# Phytase-like domain-containing protein (*Hymenobacter*): an antibody interface, one mutation at a time

The target is a phytase-like domain-containing protein from *Hymenobacter*, and the sequence here may be one domain of it.

Target sequence: MNGIEFHPDGYLLVAKTDDGSLFKVPLNAPATFTKIATSQNLVGIDGLSLQDVSTLYAVTNSQSKVYRLATTNAFADVAVTGTFETLPQFPTTLARRNDSETYVLYSNLDKLQAQTTPPVSAYTIIKLKFK

Starting antibody, heavy chain (VH) and light chain (VL): VH: QVQLQQPGAELVKPGASVKLSCKASGYTPLVVNDHWVKQRPGRGLEWIGRIFQLKGFKKYNEKFKSKATLTVDKPSSTAYMQLSSLTSEDSAVYYCARNEFPFGGSSFYWGQGTTLTVSS VL: QAVVTQESALTTSPGETVTLTCRSSTGAVAEAFYANWVQEKPDHLFTGLIGGTSNRTPGVPARFSGSLIGDKAALTITGAQTEDEAIYFCALWVDFMDVFGGGTKLTVL

In silico complex, binder last:
């Protein structure tokens, strides 16, 4: 499990990178967790950033994408409402600056495995704009 | 156990603005919701809105969206509600209430309210 | 807007078990309604009792319990005390807002 986000309605949103699963984990009853339904393949899912009670940004590192996911039923399911392409970059995480501005970090993790030190130029921060 | 401290009373003139405070004592986690509630005689309790401290998400009852502004000052553990363009209809007792999430649970704590009087 | 309905008044006696209910106009109350219960005593003395349907707030006496019963949220007082005479409000999270019931005045004779 790599991405975790708190929801104001008292649950966690949790990502499982290798199979692209998302889970809803109630804080008052964690053992009753449920898998969030989606038709979108989210394999490589990593960083999560909740934007409001119904909108979740999800980095998919191996897909070189950030998805905007929306729910109408308290994360029983999500649908894709937007994408941001990061090709050829390997995105890993998100940072929210304010209500309208979110940035994706390109860690270049695939390139860093061949180097002994990650220089500052090995990291790129790009403002998200969804299509 | 958290205690929420609110001023007992505020007296203000019509047309003014007021900023009501709700100070939490002790350790204050960030995964909390701070709610605001209006009580008038014969009108029951009306939910105004909430602010999720961790992310700053605000949700308002549409009835109050143009009247109330919710903020939080995390270093002082103080939530605020600003009420604008005050009229006599805004005279009420205003409560803050905190929803916390202890391990495996959910808790609600209430302040004892601020009586707001809007009078010329 | 959703309407949350409570009994207007109930009477019980010390030592008896009493159950207060909370119904939503939108349908059966479920865990995702995050039912919460608050007690109001004279002079606007508000005490949160139950959050998240059944979670007793720390410091609240064990005689207070929350549950779902049928299509409603419920607050049960097992072994009512004279000091439990109060108004009890429930709130349900419906349509992205908290909606309060009208309150139940509990009399303990």
């Amino acid at each position: 499990m790599n991405g975790i986000e708190f929801h104001p309605d008292g649950y966690l949103l949790v990502a499982k990178t290798d199979d692209g699963s998302l889970f809803k984990v109630p804080l008052n009853a964690p053992a009753t967790f449920t898998k969030i339904a989606t038709s979108q393949n989210l394999v490589g899912i990593d960083g999560l950033s909740l934007q409001d009670v119904s909108t979740l940004y999800a980095v998919t590192n191996s897909q070189s994408k950030v998805y905007r996911l929306a729910t109408t039923n308290a994360f029983a399911d999500v649908a894709v409402t937007g994408t941001f392409e990061t090709l050829p970059q390997f995105p890993t995480t998100l940072a929210r600056r304010n209500d309208s501005e979110t940035y994706v970090l390109y860690s270049n993790l695939d390139k860093l495995q061949a180097q002994t030190t990650p220089p500052v130029s090995a990291y790129t921060i790009i403002k998200l704009k969804f299509k | 156990q958290v205690q929420l401290q609110q001023p007992g009373a505020e007296l203000v003139k019509p047309g003014a603005s007021v900023k009501l405070s709700c100070k939490a004592s002790g350790y204050t986690p960030l995964v909390v919701n701070d709610h605001w509630v209006k009580q008038r005689p014969g009108r029951g309790l009306e939910w105004i809105g909430r602010i999720f401290q961790l992310k700053g998400f605000k949700k308002y009852n549409e009835k109050f969206k143009s009247k109330a502004t919710l903020t939080v000052d995390k270093p002082s553990s103080t939530a605020y509600m600003q009420l604008s363009s005050l009229t006599s209809e805004d005279s009420a007792v205003y409560y803050c209430a905190r929803n916390e999430f202890p391990f495996g649970g959910s808790s609600f704590y209430w302040g004892q309210g601020t009586t707001l009087t809007v009078s010329s | 807007q959703a309407v949350v309905t409570q009994e207007s008044a109930l009477t019980t006696s010390p030592g008896e078990t009493v159950t207060l209910t909370c119904r939503s106009s939108t349908g059966a109350v479920a865990e995702a309604f995050y039912a919460n219960w608050v007690q109001e005593k004279p002079d606007h003395l508000f005490t949160g009792l139950i959050g998240g349907t059944s979670n007793r707030t720390p410091g609240v006496p064990a005689r207070f319990s929350g549950s779902l019963i049928g299509d409603k949220a419920a607050l049960t007082i097992t072994g009512a005390q004279t000091e439990d005479e109060a108004i009890y409000f429930c709130a349900l999270w419906v349509d992205f807002m908290d909606v309060f019931g009208g309150g139940t005045k509990l009399t303990v004779l």

Every structure and every verdict below is a computer model's opinion of the interface, not a laboratory measurement. Residues are numbered sequentially along each chain.

## VH G104→A

G104 sits in CDR-H3, the third heavy-chain loop. In the reference, which is the starting antibody, its backbone hydrogen-bonds to the backbone of the target's L27. The mutation adds a single methyl group.

This is expected to hurt, so the reference stays as it is. A104 has no confidently modelled placement against the target, and the bond to L27 is no longer seen. A likely reason is that even a small side chain disturbs a spot where the backbone itself does the work.

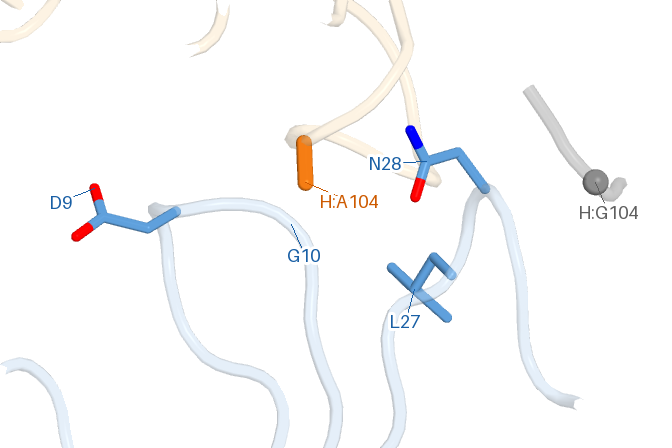
Close-up of VH G104→A laid onto the earlier design's pose, with the old side chain gray, the new one orange and the target's D9, G10, L27 and N28 blue. These views use one predicted model apiece and draw its polar contacts as dashes; the discussion ignores those that don't recur across predictions.

## VH N99→E with VL A32→S

N99 is in CDR-H3 and A32 in CDR-L1, the first light-chain loop. Neither has a steady contact with the target in the reference. One mutation swaps a neutral polar side chain for a negatively charged one; the other adds a small hydroxyl.

Predicted affinity is higher, and the pair enters the reference. Neither new residue touches the target steadily. Changes appear nearby instead: VH F101 now packs on the target's F6, and VL E31 hydrogen-bonds to N28 through both backbone and side chain. VH F52 loses its packing on H7, and VH L54 loses its packing on F6. The contacts don't show how the mutations cause this, and the two were never separated.

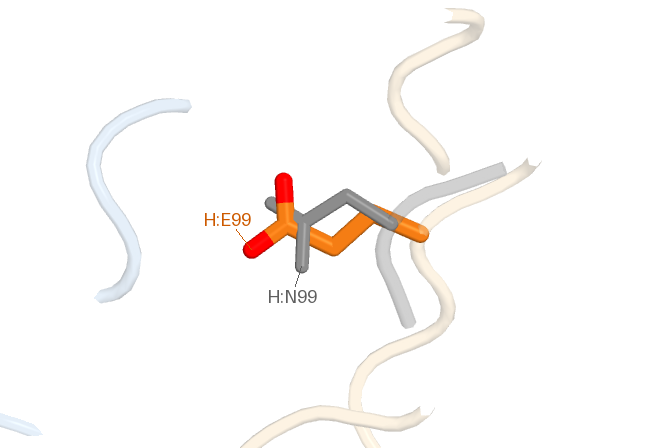
Close-up of VH N99→E, with no target residue near enough to be drawn.

## VH F52→Y

F52 lies in CDR-H2, where its ring packs on the target's F6 and P8. Tyrosine keeps the aromatic ring and adds a hydroxyl.

The model expects this mutation to help, and Y52 joins the reference. It still packs on F6 and P8, while VL Y34 loses a side-chain hydrogen bond to the backbone of D9. The aromatic character that suits this greasy patch is kept, and the added polarity may be what helps, though no new hydrogen bond from Y52 appears to confirm it.

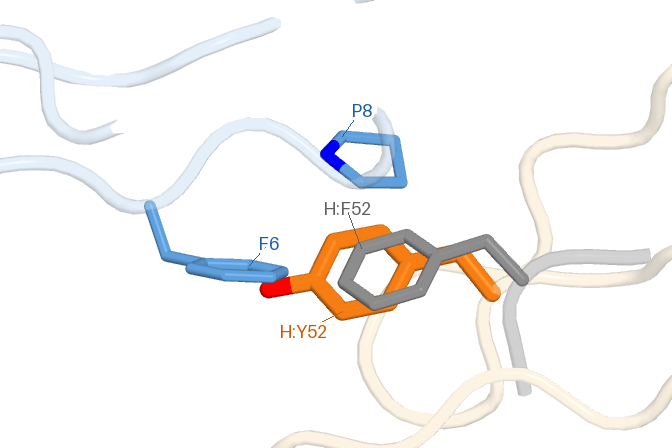
Close-up of VH F52→Y, with the target's F6 and P8.

## VH P102→G with VL F96→S

P102, in CDR-H3, has no steady contact with the target. F96, in CDR-L3, packs on the target's A74. The first mutation replaces a rigid residue with the most flexible one, and the second replaces a large aromatic with a small polar side chain.

Together they raise predicted affinity, and both are carried forward. G102 makes slight contact with L27, while S96 has no steady contact, so the packing on A74 is gone. Elsewhere, VH K59 forms a salt bridge with the target's D9, and VL W93 stops packing on that same residue. The attraction between opposite charges may contribute, but nothing here shows which mutation matters.

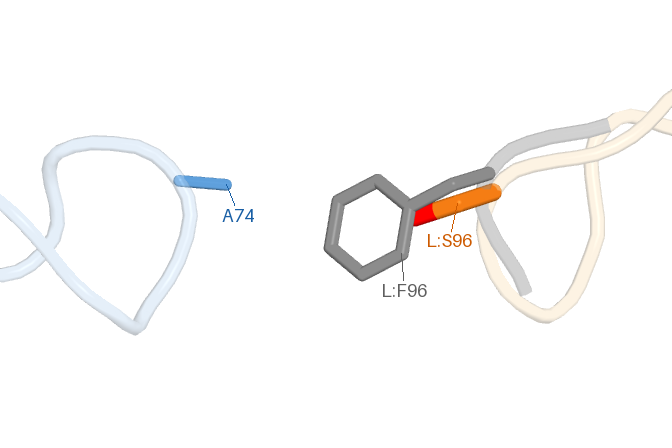
Close-up of VL F96→S, with the target's A74.

## VH T28→N with VH G105→T

T28, in CDR-H1, has no steady contact. G105, in CDR-H3, lightly touches the target's L27 and N28. Asparagine and threonine are both polar, but threonine gives position 105 a branched side chain where there was none.

Predicted affinity is lower, and the reference is unchanged. N28 of VH still finds no steady partner, and T105 keeps only a light touch on the target's N28. VH L30 gains packing on F6 and L27, and V31 gains packing on P8. Against that, R50 loses its side-chain hydrogen bond to the backbone of P8, Y52 leaves F6, and F57 leaves V53. Added bulk at 105 may shift the heavy chain, but this pair alone cannot establish that.

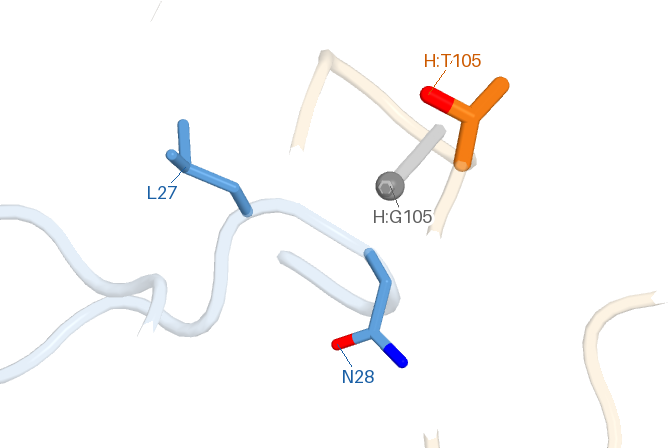
Close-up of VH G105→T, with the target's L27 and N28.

## VH F103→L

F103 is another CDR-H3 residue, without a steady contact in the reference. Leucine keeps it hydrophobic but removes the aromatic ring.

No real change is predicted, so F103 remains in the reference. L103 makes only a glancing contact with the target's L27. With so little touching the target before or after, the ring probably has little to contribute here.

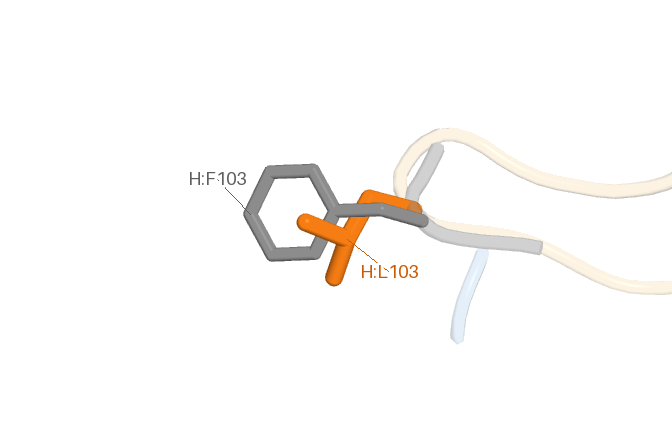
Close-up of VH F103→L, with no target residue near enough to be drawn.

## VH G105→D with VL G52→K

G105 again starts from light contact with L27 and N28. G52, in CDR-L2, uses its backbone to hydrogen-bond to the target's N28. The mutations put a negative charge at the first position and a long, positively charged side chain at the second.

The variant is expected to hurt, and neither mutation is kept. K52 does form a salt bridge with D9, but the backbone hydrogen bond from position 52 to N28 disappears. D105 only grazes N28. Contacts also shift in the heavy chain: L30 gains F6 and V31 gains P8 and L27, while R50 loses its hydrogen bond to the P8 backbone, Y52 loses F6 and F57 loses P8. Evidently one new salt bridge is not enough to offset the rest in the model's view.

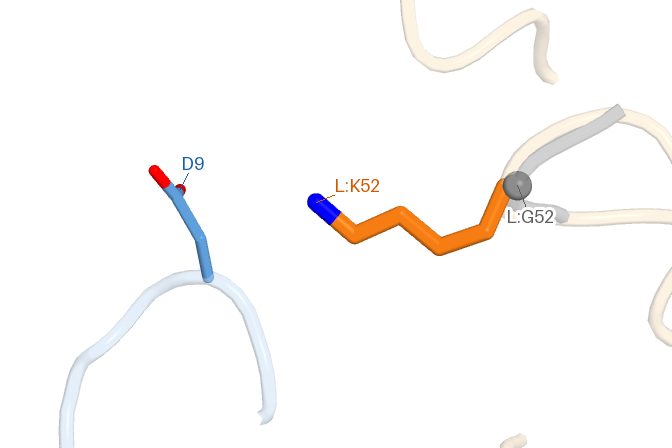
Close-up of VL G52→K, with the old binder laid onto the new pose and the target's D9 shown.

## VH G105→A

Here position 105 changes alone, and by the smallest possible step: one methyl group in place of glycine's light contact with L27 and N28.

Even this lowers predicted affinity, and G105 stays. A105 actually packs on N28 more firmly than glycine did. More contact is therefore not a better interface here, and the likeliest reading is that the site has little room for any side chain.

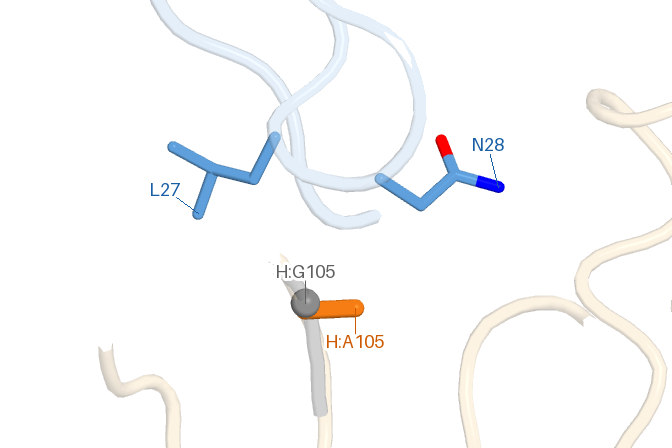
Close-up of VH G105→A, with the target's L27 and N28.

## VL Y34→I

Y34, in CDR-L1, hydrogen-bonds through its side chain to the backbone of D9 and packs on N28. Isoleucine is hydrophobic and has no side-chain group able to form that bond.

Predicted affinity is about level with the reference, which keeps Y34. I34 touches D9 and N28 only lightly, and the neighboring E31 loses both its hydrogen bonds to N28 and its packing on A29. Losses like these would normally suggest a weaker interface, and the contacts don't explain why the model sees none.

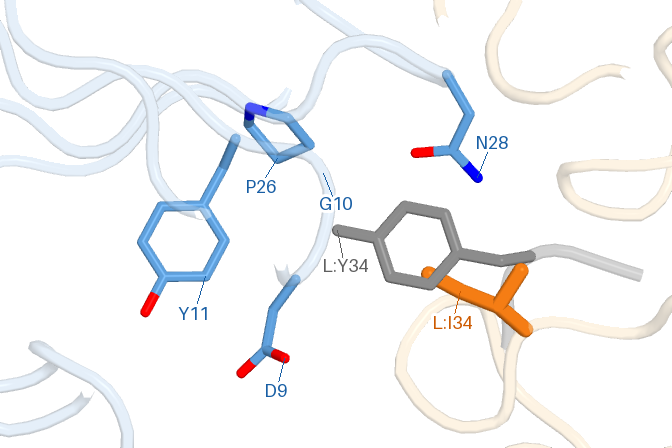
Close-up of VL Y34→I, with the target's D9, G10, Y11, P26 and N28.

## VH G105→H

Position 105 is again changed alone, this time from glycine to histidine, a bulky polar ring.

The mutation is expected to hurt, and the reference stands. H105 makes just a faint contact with N28. L30 picks up F6, and V31 picks up P8 and L27, but R50 loses its hydrogen bond to the P8 backbone, Y52 loses F6 and F57 loses V53. As with alanine, the simplest inference is that a side chain is poorly accommodated here.

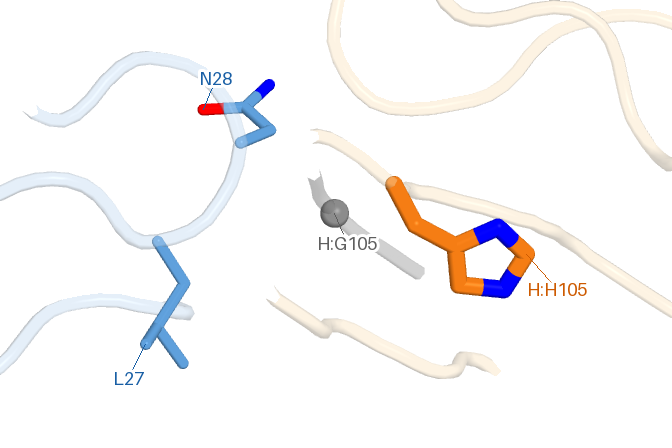
Close-up of VH G105→H, with the target's L27 and N28.

## VH G102→L

G102, in CDR-H3, touches the target's L27 lightly. Leucine offers a larger hydrophobic side chain to that hydrophobic neighbor.

The model sees no meaningful difference, and G102 is retained. L102 touches L27 as lightly as glycine did, so the extra greasy surface probably never reaches a useful partner.

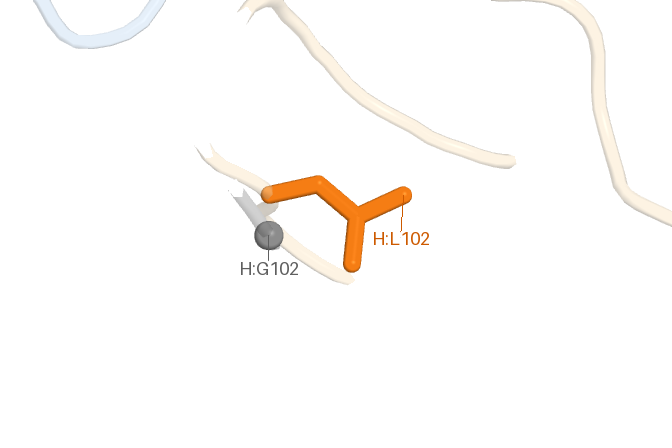
Close-up of VH G102→L, with no target residue near enough to be drawn.

## VL G52→T

G52 of CDR-L2 is tested by itself, its backbone still hydrogen-bonded to the target's N28. Threonine adds a small, branched polar side chain.

Predicted affinity is lower, so glycine remains. T52 packs on N28, but the backbone hydrogen bond is lost. VH K55 gains a hydrogen bond to S49, while VH K59 loses its salt bridge with D9, and VL E31 loses its backbone bond to N28 and its packing on A29. The added side chain probably interferes with the close backbone approach that glycine allows.

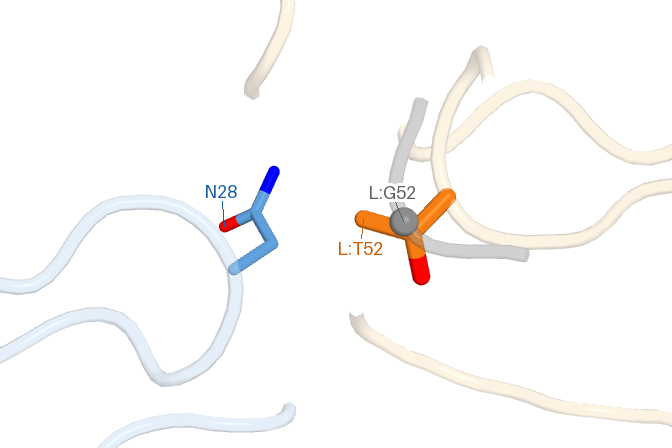
Close-up of VL G52→T, with the target's N28.

## VL W93→L

W93, in CDR-L3, only brushes the target's D9. Leucine is hydrophobic too, but much smaller and not aromatic.

This mutation is expected to help, and L93 enters the reference. It packs on D9. Y34 now hydrogen-bonds through its side chain to the backbone of G10 and packs on G10, and S96 hydrogen-bonds to D9. The costs are VH F57's packing on P8 and VH K59's salt bridge with D9. A smaller side chain may let the light chain fit more closely, and the K59 salt bridge is evidently not essential to a good prediction.

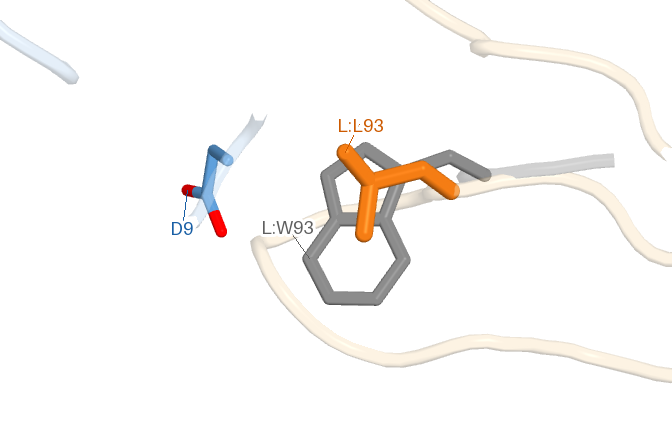
Close-up of VL W93→L, with the target's D9.

## VH G104→Y with VL Y34→I

G104 still pairs backbone to backbone with L27. Y34 now hydrogen-bonds to the backbone of G10 and packs on G10 and N28. One mutation adds a large aromatic side chain, and the other removes one.

Predicted affinity is lower, and the reference holds. Y104 has only weak contact with L27 and N28 and lacks the backbone bond; I34 lightly touches D9 and N28. E31 loses its side-chain hydrogen bond to N28, although VH K55 no longer sits near the like-charged R96. Y34→I made little difference earlier, in a slightly different reference, so G104→Y is the likelier cause, but this isn't proven.

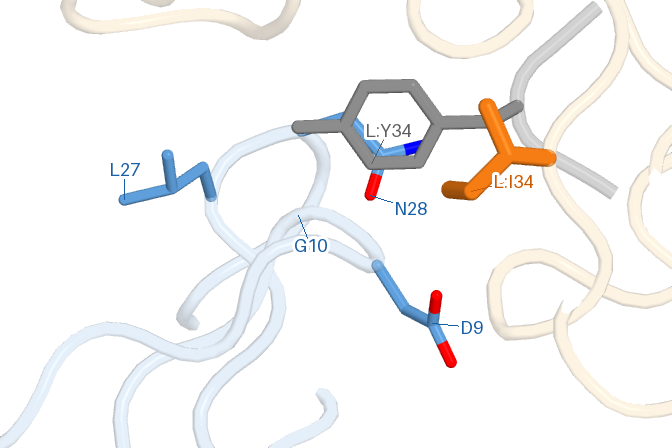
Close-up of VL Y34→I, with the target's D9, G10, L27 and N28.

## VH F101→L with VH G105→R

F101, in CDR-H3, packs on the target's F6, G10 and L27, and G105 lightly touches L27 and N28. The variant trades an aromatic ring for a smaller aliphatic side chain and puts a long, positively charged one in place of glycine.

Predicted affinity is far lower, and neither mutation is kept. L101 has only loose contact with P8, G10 and L27, and R105 has no steady contact. F57 gains P8 and F103 gains L12, but Y52 loses F6. Losing the ring's packing probably matters, though the share due to each mutation is unknown.

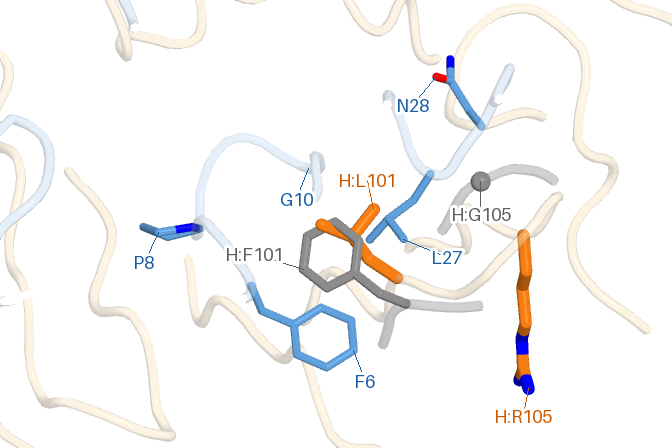
Close-up of VH F101→L and VH G105→R, with the target's F6, P8, G10, L27 and N28.

## The best design

The best design carries VH F52→Y, N99→E and P102→G, and VL A32→S, W93→L and F96→S. Its predicted affinity is far higher than the starting antibody's.

Final antibody, VH and VL: VH: QVQLQQPGAELVKPGASVKLSCKASGYTPLVVNDHWVKQRPGRGLEWIGRIYQLKGFKKYNEKFKSKATLTVDKPSSTAYMQLSSLTSEDSAVYYCAREEFGFGGSSFYWGQGTTLTVSS VL: QAVVTQESALTTSPGETVTLTCRSSTGAVAESFYANWVQEKPDHLFTGLIGGTSNRTPGVPARFSGSLIGDKAALTITGAQTEDEAIYFCALLVDSMDVFGGGTKLTVL

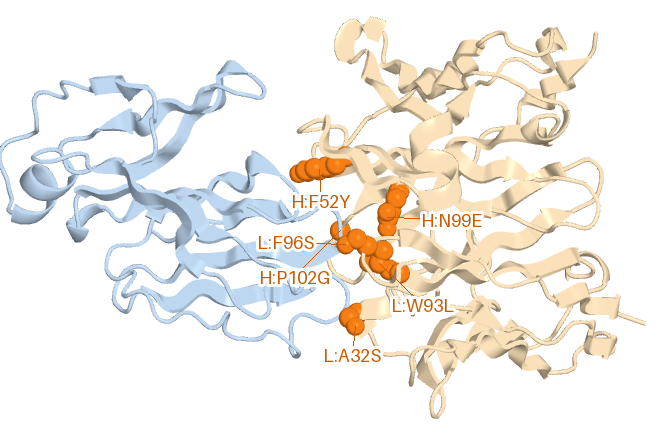
The whole final complex, with the target pale blue, the binder pale orange and the side chains that differ from the start as orange spheres.

## What this target wants from a binder

The predictions favor a heavy chain that covers the target's greasy patch around F6, P8 and L27. Position 52 should be aromatic, with tyrosine preferred to phenylalanine. F101 looks like a valuable aromatic, although its replacement was tested only alongside another mutation. V31 and F57 add packing in the final model, but were never varied.

Charge is the second theme. In the final model, VH R50 forms a salt bridge with D9 and K55 with E5, while N33 hydrogen-bonds to the backbone of P8. These are sensible to keep, though untested. K55 also lies close to the like-charged R96, so more positive charge there is a risk.

Glycine matters where the loops run close to the target. At VH 105, alanine and histidine alone are each predicted to hurt, and every variant carrying threonine, aspartate or arginine there also ranks lower. VH G104 and VL G52 supply backbone hydrogen bonds, and adding a side chain to either is best avoided.

On the light chain, the predictions favor leucine over tryptophan at 93. Serine at 96 hydrogen-bonds to D9 in the final model, but its own benefit was never isolated. Position 34 tolerates isoleucine in one test, and VH 102 and 103 tolerate leucine, so these look like freer places to vary. The gain that came with VH E99 and VL S32 remains unexplained, and is best treated as an observation, not a rule.